The binder covers a mostly helical patch on its target, a polymerase beta nucleotidyltransferase domain-containing protein from the Patescibacteria group. Leucines and aromatic rings make part of this surface oily, while arginines and glutamates add charge.

Target sequence: MVDIEKIKPNIKNLAEKYGLSLVLLFGSQATGKTHSKSDTDMAYFSDKSLSLSQESSFFIDLLPVLREKNIDIVSLRKASPLLLKEIFDNAIMLYEARESLFSELRIYAYRKYFDSKKLFDIRSGYIRGKINNYKKELKYV

Starting nanobody (VHH): QLQLVESGGGLVQAGGSMRLSCAASRNIRFFYMGWHRQAPGKQRELVAKIIYKSTDYADSVKGRFTISRDNTKNTVYLQMNSLKVEDTAVYYCAAQEFLSEETYWGQGTQVTVSS

Predicted structure:
Amino acid sequence: MVDIEKIKPNIKNLAEKYGLSLVLLFGSQATGKTHSKSDTDMAYFSDKSLSLSQESSFFIDLLPVLREKNIDIVSLRKASPLLLKEIFDNAIMLYEARESLFSELRIYAYRKYFDSKKLFDIRSGYIRGKINNYKKELKYV
Amino acid sequence: QLQLVESGGGLVQAGGSMRLSCAASRNIRFFYMGWHRQAPGKQRELVAKIIYKSTDYADSVKGRFTISRDNTKNTVYLQMNSLKVEDTAVYYCAAQEFLSEETYWGQGTQVTVSS
């Protein structure tokens, strides 16, 4: 179980070092539904994308801070709408560079998820409608 | 996907003021908005940006320029005061959706400061 309050100062130092604007804990560590081999799931955002080298260095620097070897890091920029929503469902904010950044990105994440689901539902209904019309034409034509 | 149209540029005497506007084609609620400029023979540089309620400015314009936004009109403004000849440039509106790497640019508006 990650000690949230103990790691926050070190997470702040790393965020400043790498120019991160938001650092989140999510997954089993955020919900408290952990076991001895649970991964530590971290998400981050930076105003400028990190290079592969910078992201790798950030990952390496996290190892002693979290005292865990099973760390997974996700860029919020690269997360799918579903993953983004899942991240924000139970996220614990470890670092926020600007007031309201977490809350604004959470609202955005839910909007993106809702919009992607709405488009999927519309497309599915259109496709089903076309199939049903085609079946009717074949039956009576 | 997002179109930006700048207006308000032109000729102004040094020490004068000018306000630029950037009209967006749709809601900018979830966009970082900014102004960049490019003087002849120089690279495009950030002038001002507005992220949520936070603003940030290039050192060369601090205290003279103010960025603001009106989400109900889908418009971003750059108020430029105490203009200098070195502020002469094409000014571009920029927008970046939250979490996106893609930047949308306007076509630019010329600002010319005469001595």

Numbering runs sequentially along each chain, not by an antibody scheme. Every outcome comes from scoring the interface of a predicted structure; nothing is measured.

At the start, the binder's CDR3 loop lies against target F45, L76, L84, L105 and Y108. CDR1 meets the helix running through target E104, I107, Y108 and R111, and CDR2 reaches E104 and the target's loop residue R98. Each variant is compared with its parent, the best design so far, and only one that scores above it is carried forward.

## Positions 52 and 98

What happens when Y52S+F98W removes a ring from CDR2 and enlarges one in CDR3? The variant scores below the parent. Binder Y52 rests on target E104, whereas S52 only grazes target R98. Binder W98 keeps target L105 and reaches F45, but gives up the packing and backbone hydrogen bond that binder F98 makes with target Y108. The salt bridge from binder R29 to target E104 also goes. The larger ring may sit differently and disturb its neighbors.

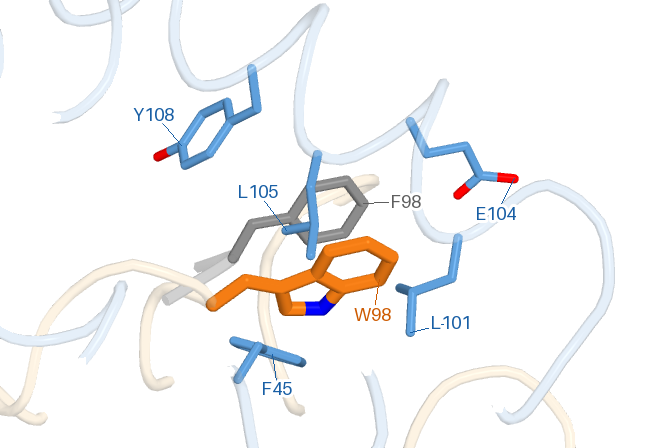
F98W beside target F45, L105 and Y108, with the old side chain gray, the new one orange and target residues blue. Only one of the repeated predictions is pictured each time, with dashes for its possible hydrogen bonds; some don't hold up in repeat predictions, and the text doesn't count them.

## Positions 30 and 97

How does F30I+E97W fare, shrinking a CDR1 side chain and adding bulk in CDR3? It scores far below the parent, with no reliable placement on the target. In the parent, binder F30 lies across target I107, Y108 and R111, and binder E97 hydrogen-bonds to Y108. Isoleucine has no flat face and tryptophan no carboxylate, so either could spoil the fit around Y108.

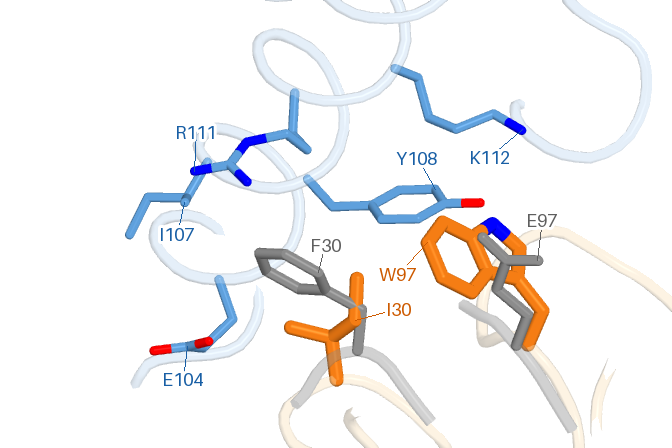
F30I+E97W laid onto the parent's pose, near target I107, Y108 and R111.

## Positions 32 and 96

Suppose CDR1 loses a tyrosine and CDR3 gains one: where does Y32V+Q96Y land? Its score falls far below the parent's, and its docking is uncertain. Binder Y32 leans on F45 in a target strand, while binder Q96 only brushes target R77. These modest contacts do not explain so large a drop.

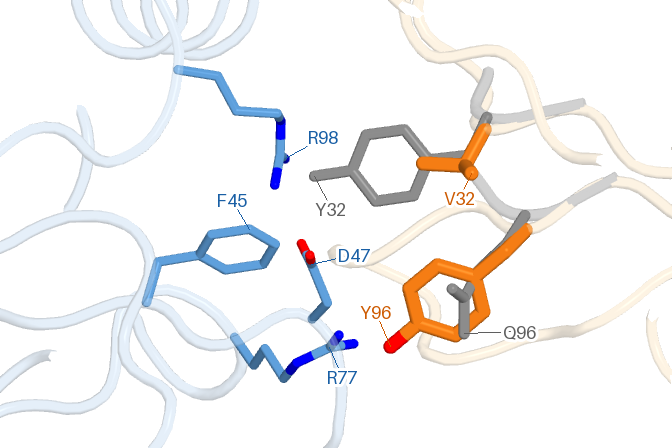
Y32V+Q96Y on the parent's pose, with target F45, D47 and R77.

## Phenylalanine at 52, glutamate at 98

What follows from Y52F+F98E, which deletes a hydroxyl and adds a charge? The result scores far below the parent, without a dependable pose. Binder F52 retains the ring that meets target E104, making the other mutation the likelier cause. Glutamate would put a charge against target L105 and Y108, where shedding its water should be costly.

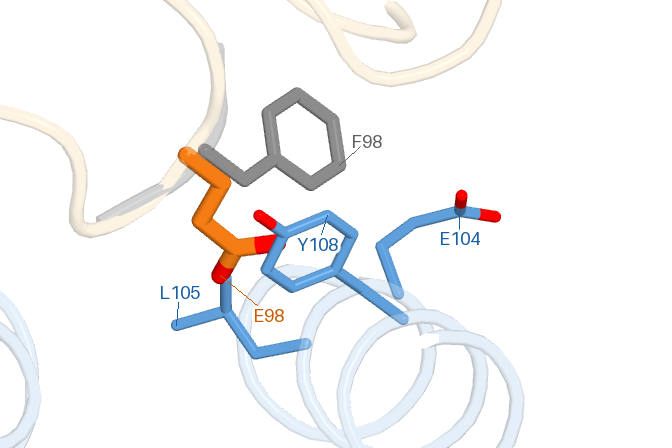
F98E overlaid on the parent's pose, among target E104, L105 and Y108.

## Positions 51 and 98

And if two nonpolar side chains turn polar, as in I51R+F98H? This variant scores far below the parent and cannot be placed with confidence. Binder I51 lies against target R98, which another arginine might repel. Histidine keeps a ring at binder position 98, but a smaller, more polar one that may cover target L105 and Y108 poorly.

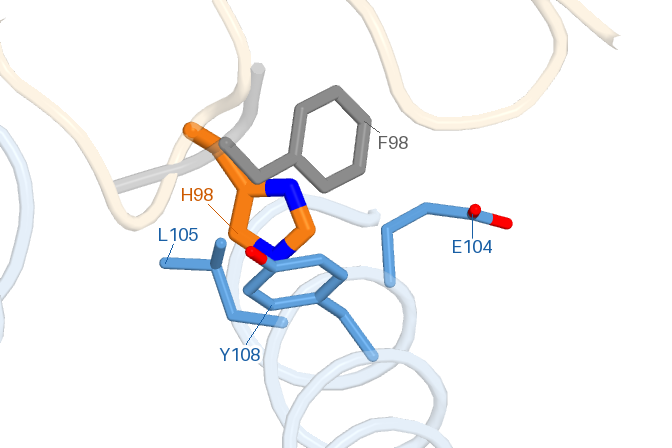
F98H on the parent's pose, beside target E104, L105 and Y108.

## Positions 54 and 97

What does S54R+E97D do, with an arginine in CDR2 and a shorter acid in CDR3? It drops the score far below the parent's and leaves the pose unresolved. Binder S54 skims target R98, so arginine could bring like charges together. Aspartate, a carbon shorter than binder E97, may not reach target Y108 to form the hydrogen bond.

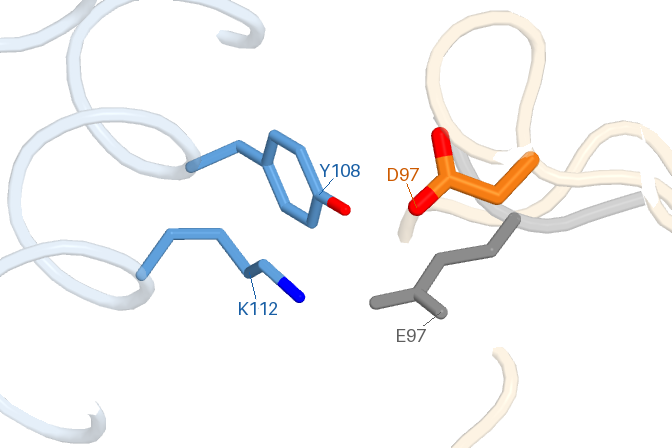
E97D laid onto the parent's pose, near target Y108 and K112.

## Positions 30 and 98

What if F30Q+F98M trades two rings for flexible chains? The variant scores far below the parent, with no convincing placement. Both binder phenylalanines press against target Y108. Glutamine is polar, and methionine, though oily, has no rigid face, so the loss of aromatic packing is a plausible cause.

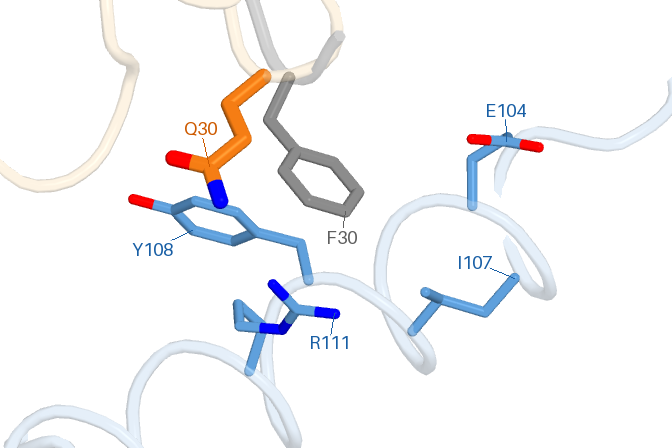
F30Q on the parent's pose, beside target I107, Y108 and R111.

## Positions 99 and 101

How does CDR3 take the two aspartates of L99D+E101D? The pair scores far below the parent, and no trustworthy complex emerges. Binder L99 nestles among target F45, L76, L84, L105 and Y108, a hydrophobic cluster that probably accommodates a charge badly. Shortening binder E101 may also cost its hydrogen bond to target S49.

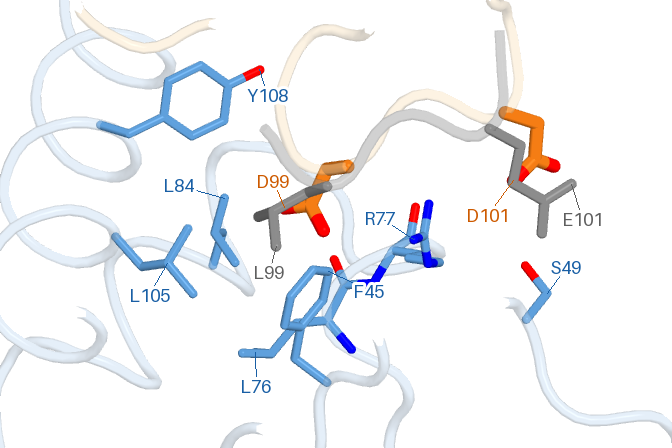
L99D+E101D on the parent's pose, with target F45, S49, L76, L84, L105 and Y108.

## Positions 51 and 52

What comes of I51F+Y52S, which moves the CDR2 ring one position along? It scores above the parent and takes its place. Where binder I51 touches target R98, F51 lies against target L101 and E104 on the helix. Binder S52 keeps the tyrosine's contact with E104 and adds a hydrogen bond to it, while binder L99 gains a backbone hydrogen bond to target R77. Serine may leave room for the neighboring ring. Y52S also appears in the lower-scoring Y52S+F98W, and neither variant reveals its effect alone.

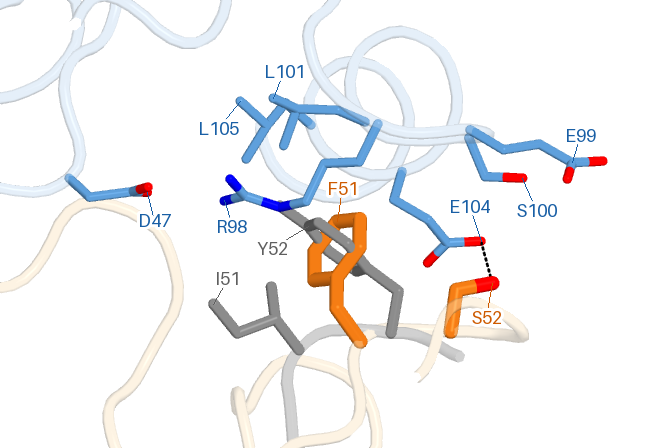
I51F+Y52S beside target R98, L101 and E104.

## Positions 98 and 100

With F51 and S52 in place, how does F98Y+S100E compare? Its score rises above the parent's, so both mutations are kept. Binder Y98 preserves the phenylalanine's packing against target E104, L105 and Y108 and its backbone hydrogen bond to Y108, and adds a hydrogen bond to E104. A hydroxyl is a natural partner for that carboxylate. Binder E100 makes the same backbone hydrogen bond to target R77 as serine, though its charge may also suit the arginine. Either mutation could account for the gain.

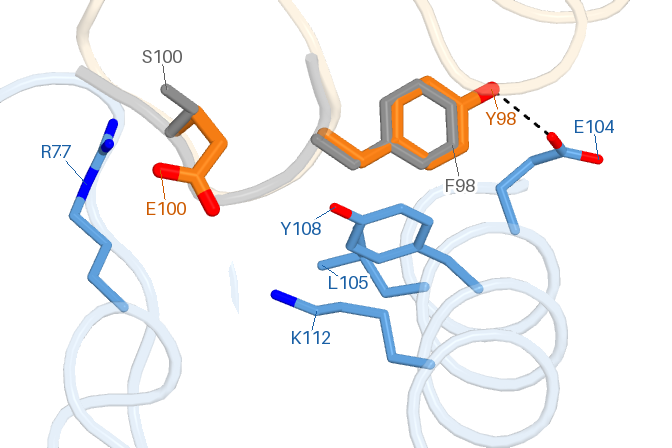
F98Y+S100E with target R77, E104, L105 and Y108.

## Positions 30 and 51

Where does F30P+F51L stand, with two aromatic side chains made aliphatic? It scores far below the parent, and its position on the target is unclear. Proline would cover less of target I107, Y108 and R111 than binder F30 and could bend CDR1. Leucine may not span target L101 and E104 as binder F51 does.

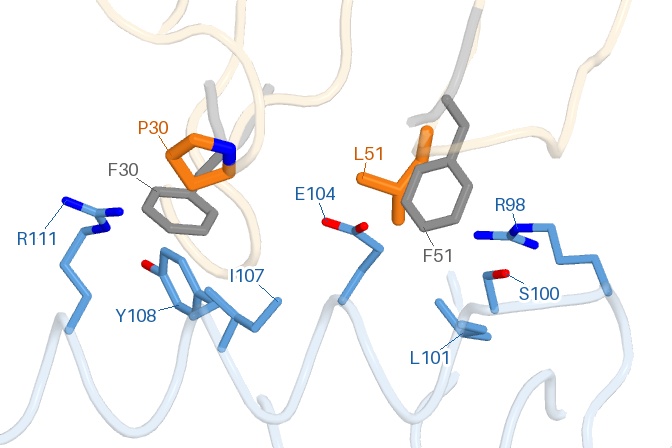
F30P+F51L near target L101, E104, I107, Y108 and R111.

## Positions 32 and 98

What happens when Y32S+Y98K replaces two tyrosines? The score ends up far below the parent's, with no credible docking. Binder Y32 now only brushes target F45, R98 and L101, so suspicion falls on binder position 98. Lysine might pair with target E104, but it offers no ring to lay against L105 and Y108.

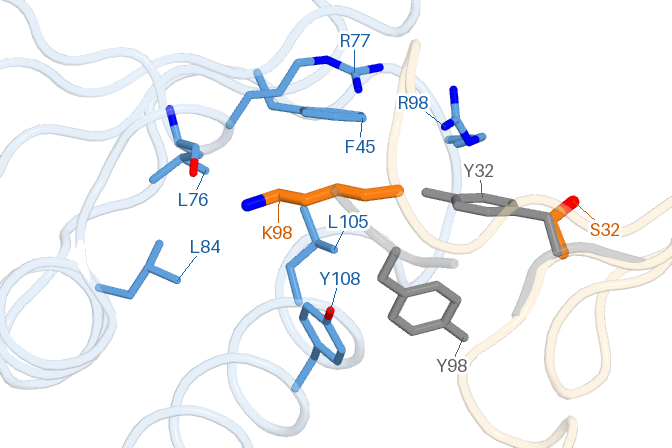
Y32S+Y98K laid onto the parent's pose, with target F45, R98, L105 and Y108.

## Positions 29 and 98

How about R29I+Y98F, removing a charge and a hydroxyl? This pair scores far below the parent, and the binder shifts on the target. Binder R29 forms a salt bridge with target E104, whereas I29 finds no lasting contact. Binder F98 holds on to target L105 and Y108 but loses E104. Binder F51 also leaves E104, and the backbone bond from binder L99 to target R77 disappears. Losing two polar partners of E104 together may be what unsettles the pose.

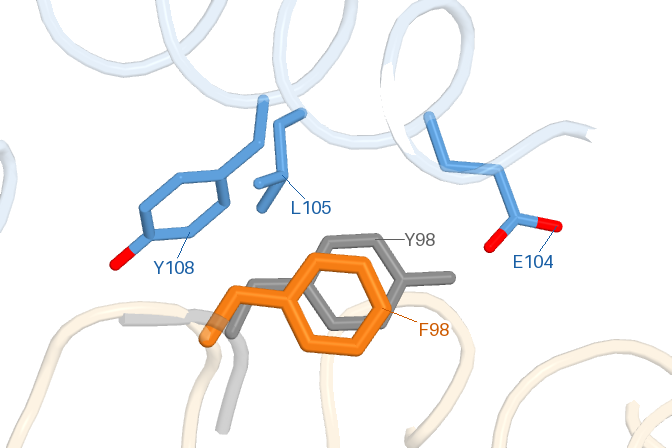
Y98F beside target E104, L105 and Y108.

## Positions 32 and 103

What does Y32T+T103P bring, with a smaller side chain in CDR1 and a proline in CDR3? The variant scores above the parent and becomes the new one. The faint contacts of binder Y32 with target F45, R98 and L101 fade with threonine, and binder position 103 has no consistent target contact before or after. The contacts do not explain the gain. Proline might stiffen CDR3, but that is conjecture.

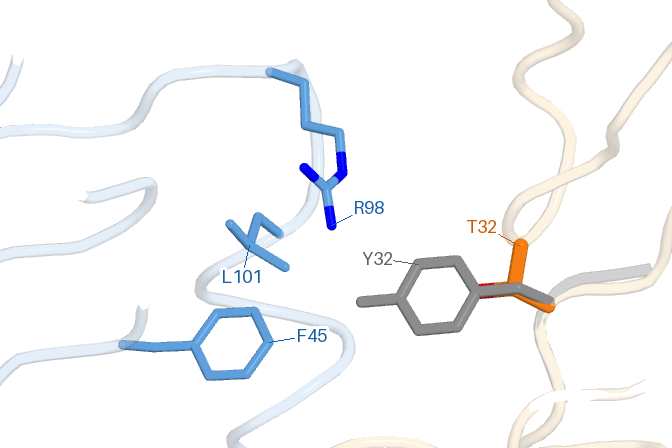
Y32T near target F45, R98 and L101.

## Leucine at 52, threonine at 98

And if S52L+Y98T adds bulk in CDR2 while trimming CDR3? It scores far below the parent, with no dependable arrangement. Leucine would replace binder S52 with an oily group beside charged target E104. Threonine has a hydroxyl, but is probably too short to reach E104 or to cover target L105 and Y108 as binder Y98 does.

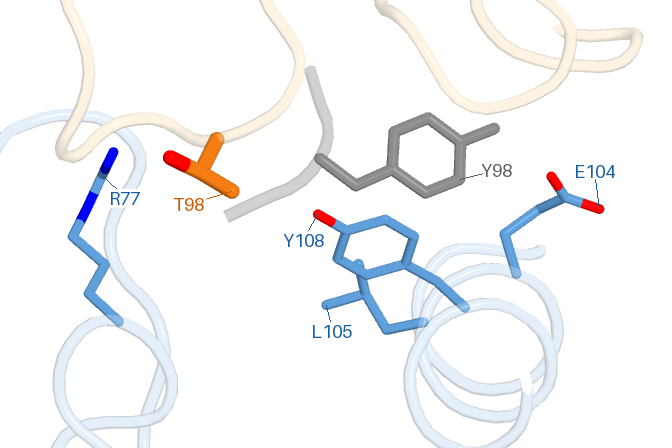
Y98T on the parent's pose, with target E104, L105 and Y108.

## Positions 52 and 100

How do the larger side chains of S52R+E100Y fare? Together they score far below the parent and leave the docking in doubt. Arginine complements the charge of target E104, yet may not fit where binder S52 rests against it. Tyrosine could in principle keep the backbone bond of binder E100 to target R77, but it removes a negative charge near that arginine and may crowd it.

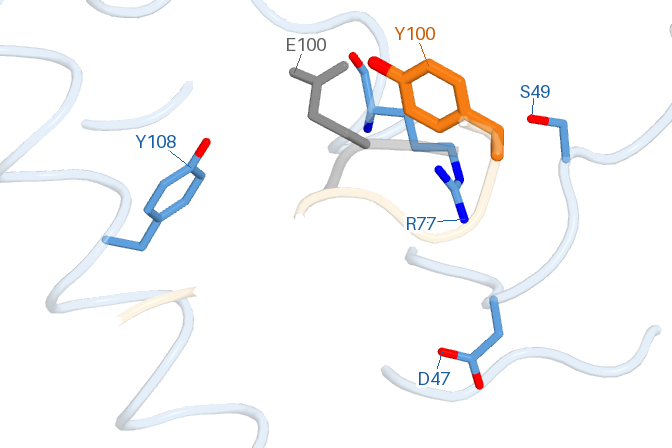
E100Y overlaid on the parent's pose, near target D47, S49 and R77.

## Isoleucine at 51, phenylalanine at 98

What happens when F51I+Y98F restores two starting residues? The score falls far below the parent's. Binder I51 returns to target R98, giving up L101 and E104. Binder F98 keeps its packing and backbone bond but lacks the hydrogen bond to E104. Binder L99 loses its backbone bond to target R77, and binder K49 gains a salt bridge to target D47 while nearing the like charge of target R98. This suggests that binder F51, Y98 or both matter, without separating them.

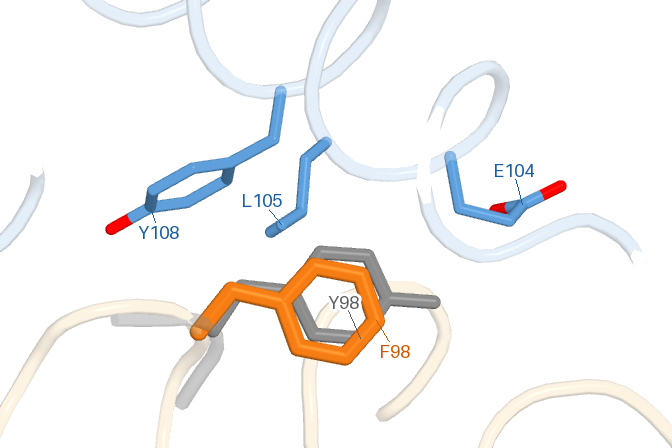
Y98F among target E104, L105 and Y108.

## The design and its target

The best design carries Y32T+I51F+Y52S+F98Y+S100E+T103P. It scores far above the starting nanobody, and its interface is predicted with confidence.

Final sequence: QLQLVESGGGLVQAGGSMRLSCAASRNIRFFTMGWHRQAPGKQRELVAKIFSKSTDYADSVKGRFTISRDNTKNTVYLQMNSLKVEDTAVYYCAAQEYLEEEPYWGQGTQVTVSS

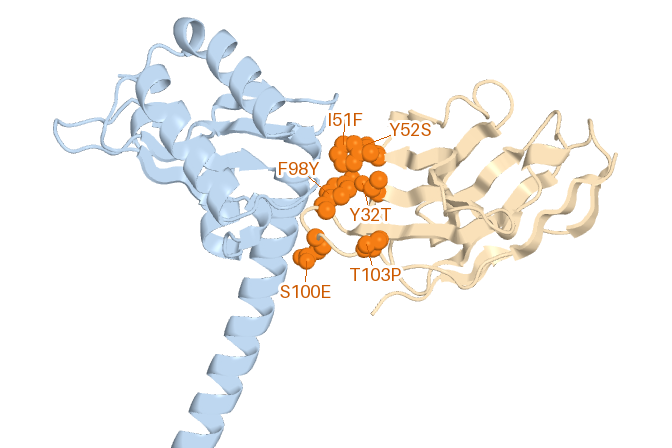
The whole final complex, with the target pale blue, the binder pale orange and side chains that differ from the start as orange spheres.

What does this target want from a binder? Because mutations come in pairs, each preference is an inference. The predictions favor a nonpolar core: a leucine at binder position 99 among target F45, L76, L84 and L105, with aromatic rings at binder positions 30 and 98 against target Y108. They favor glutamate at binder position 97 to hydrogen-bond to Y108, and a CDR3 backbone that meets target R77, with binder E100 and E101 alongside.

Around target E104, the favored binder residues are R29 for a salt bridge, Y98 for a hydrogen bond, a small S52, and an F51 that also reaches target L101. Binder T32 and P103 accompany a better score for no evident reason at the interface.

The predictions argue against charges at binder positions 98 and 99, giving up the rings at 30, 51 or 98, using tryptophan or histidine at 98, placing bulk at 52 beside F51, and stripping target E104 of its polar partners.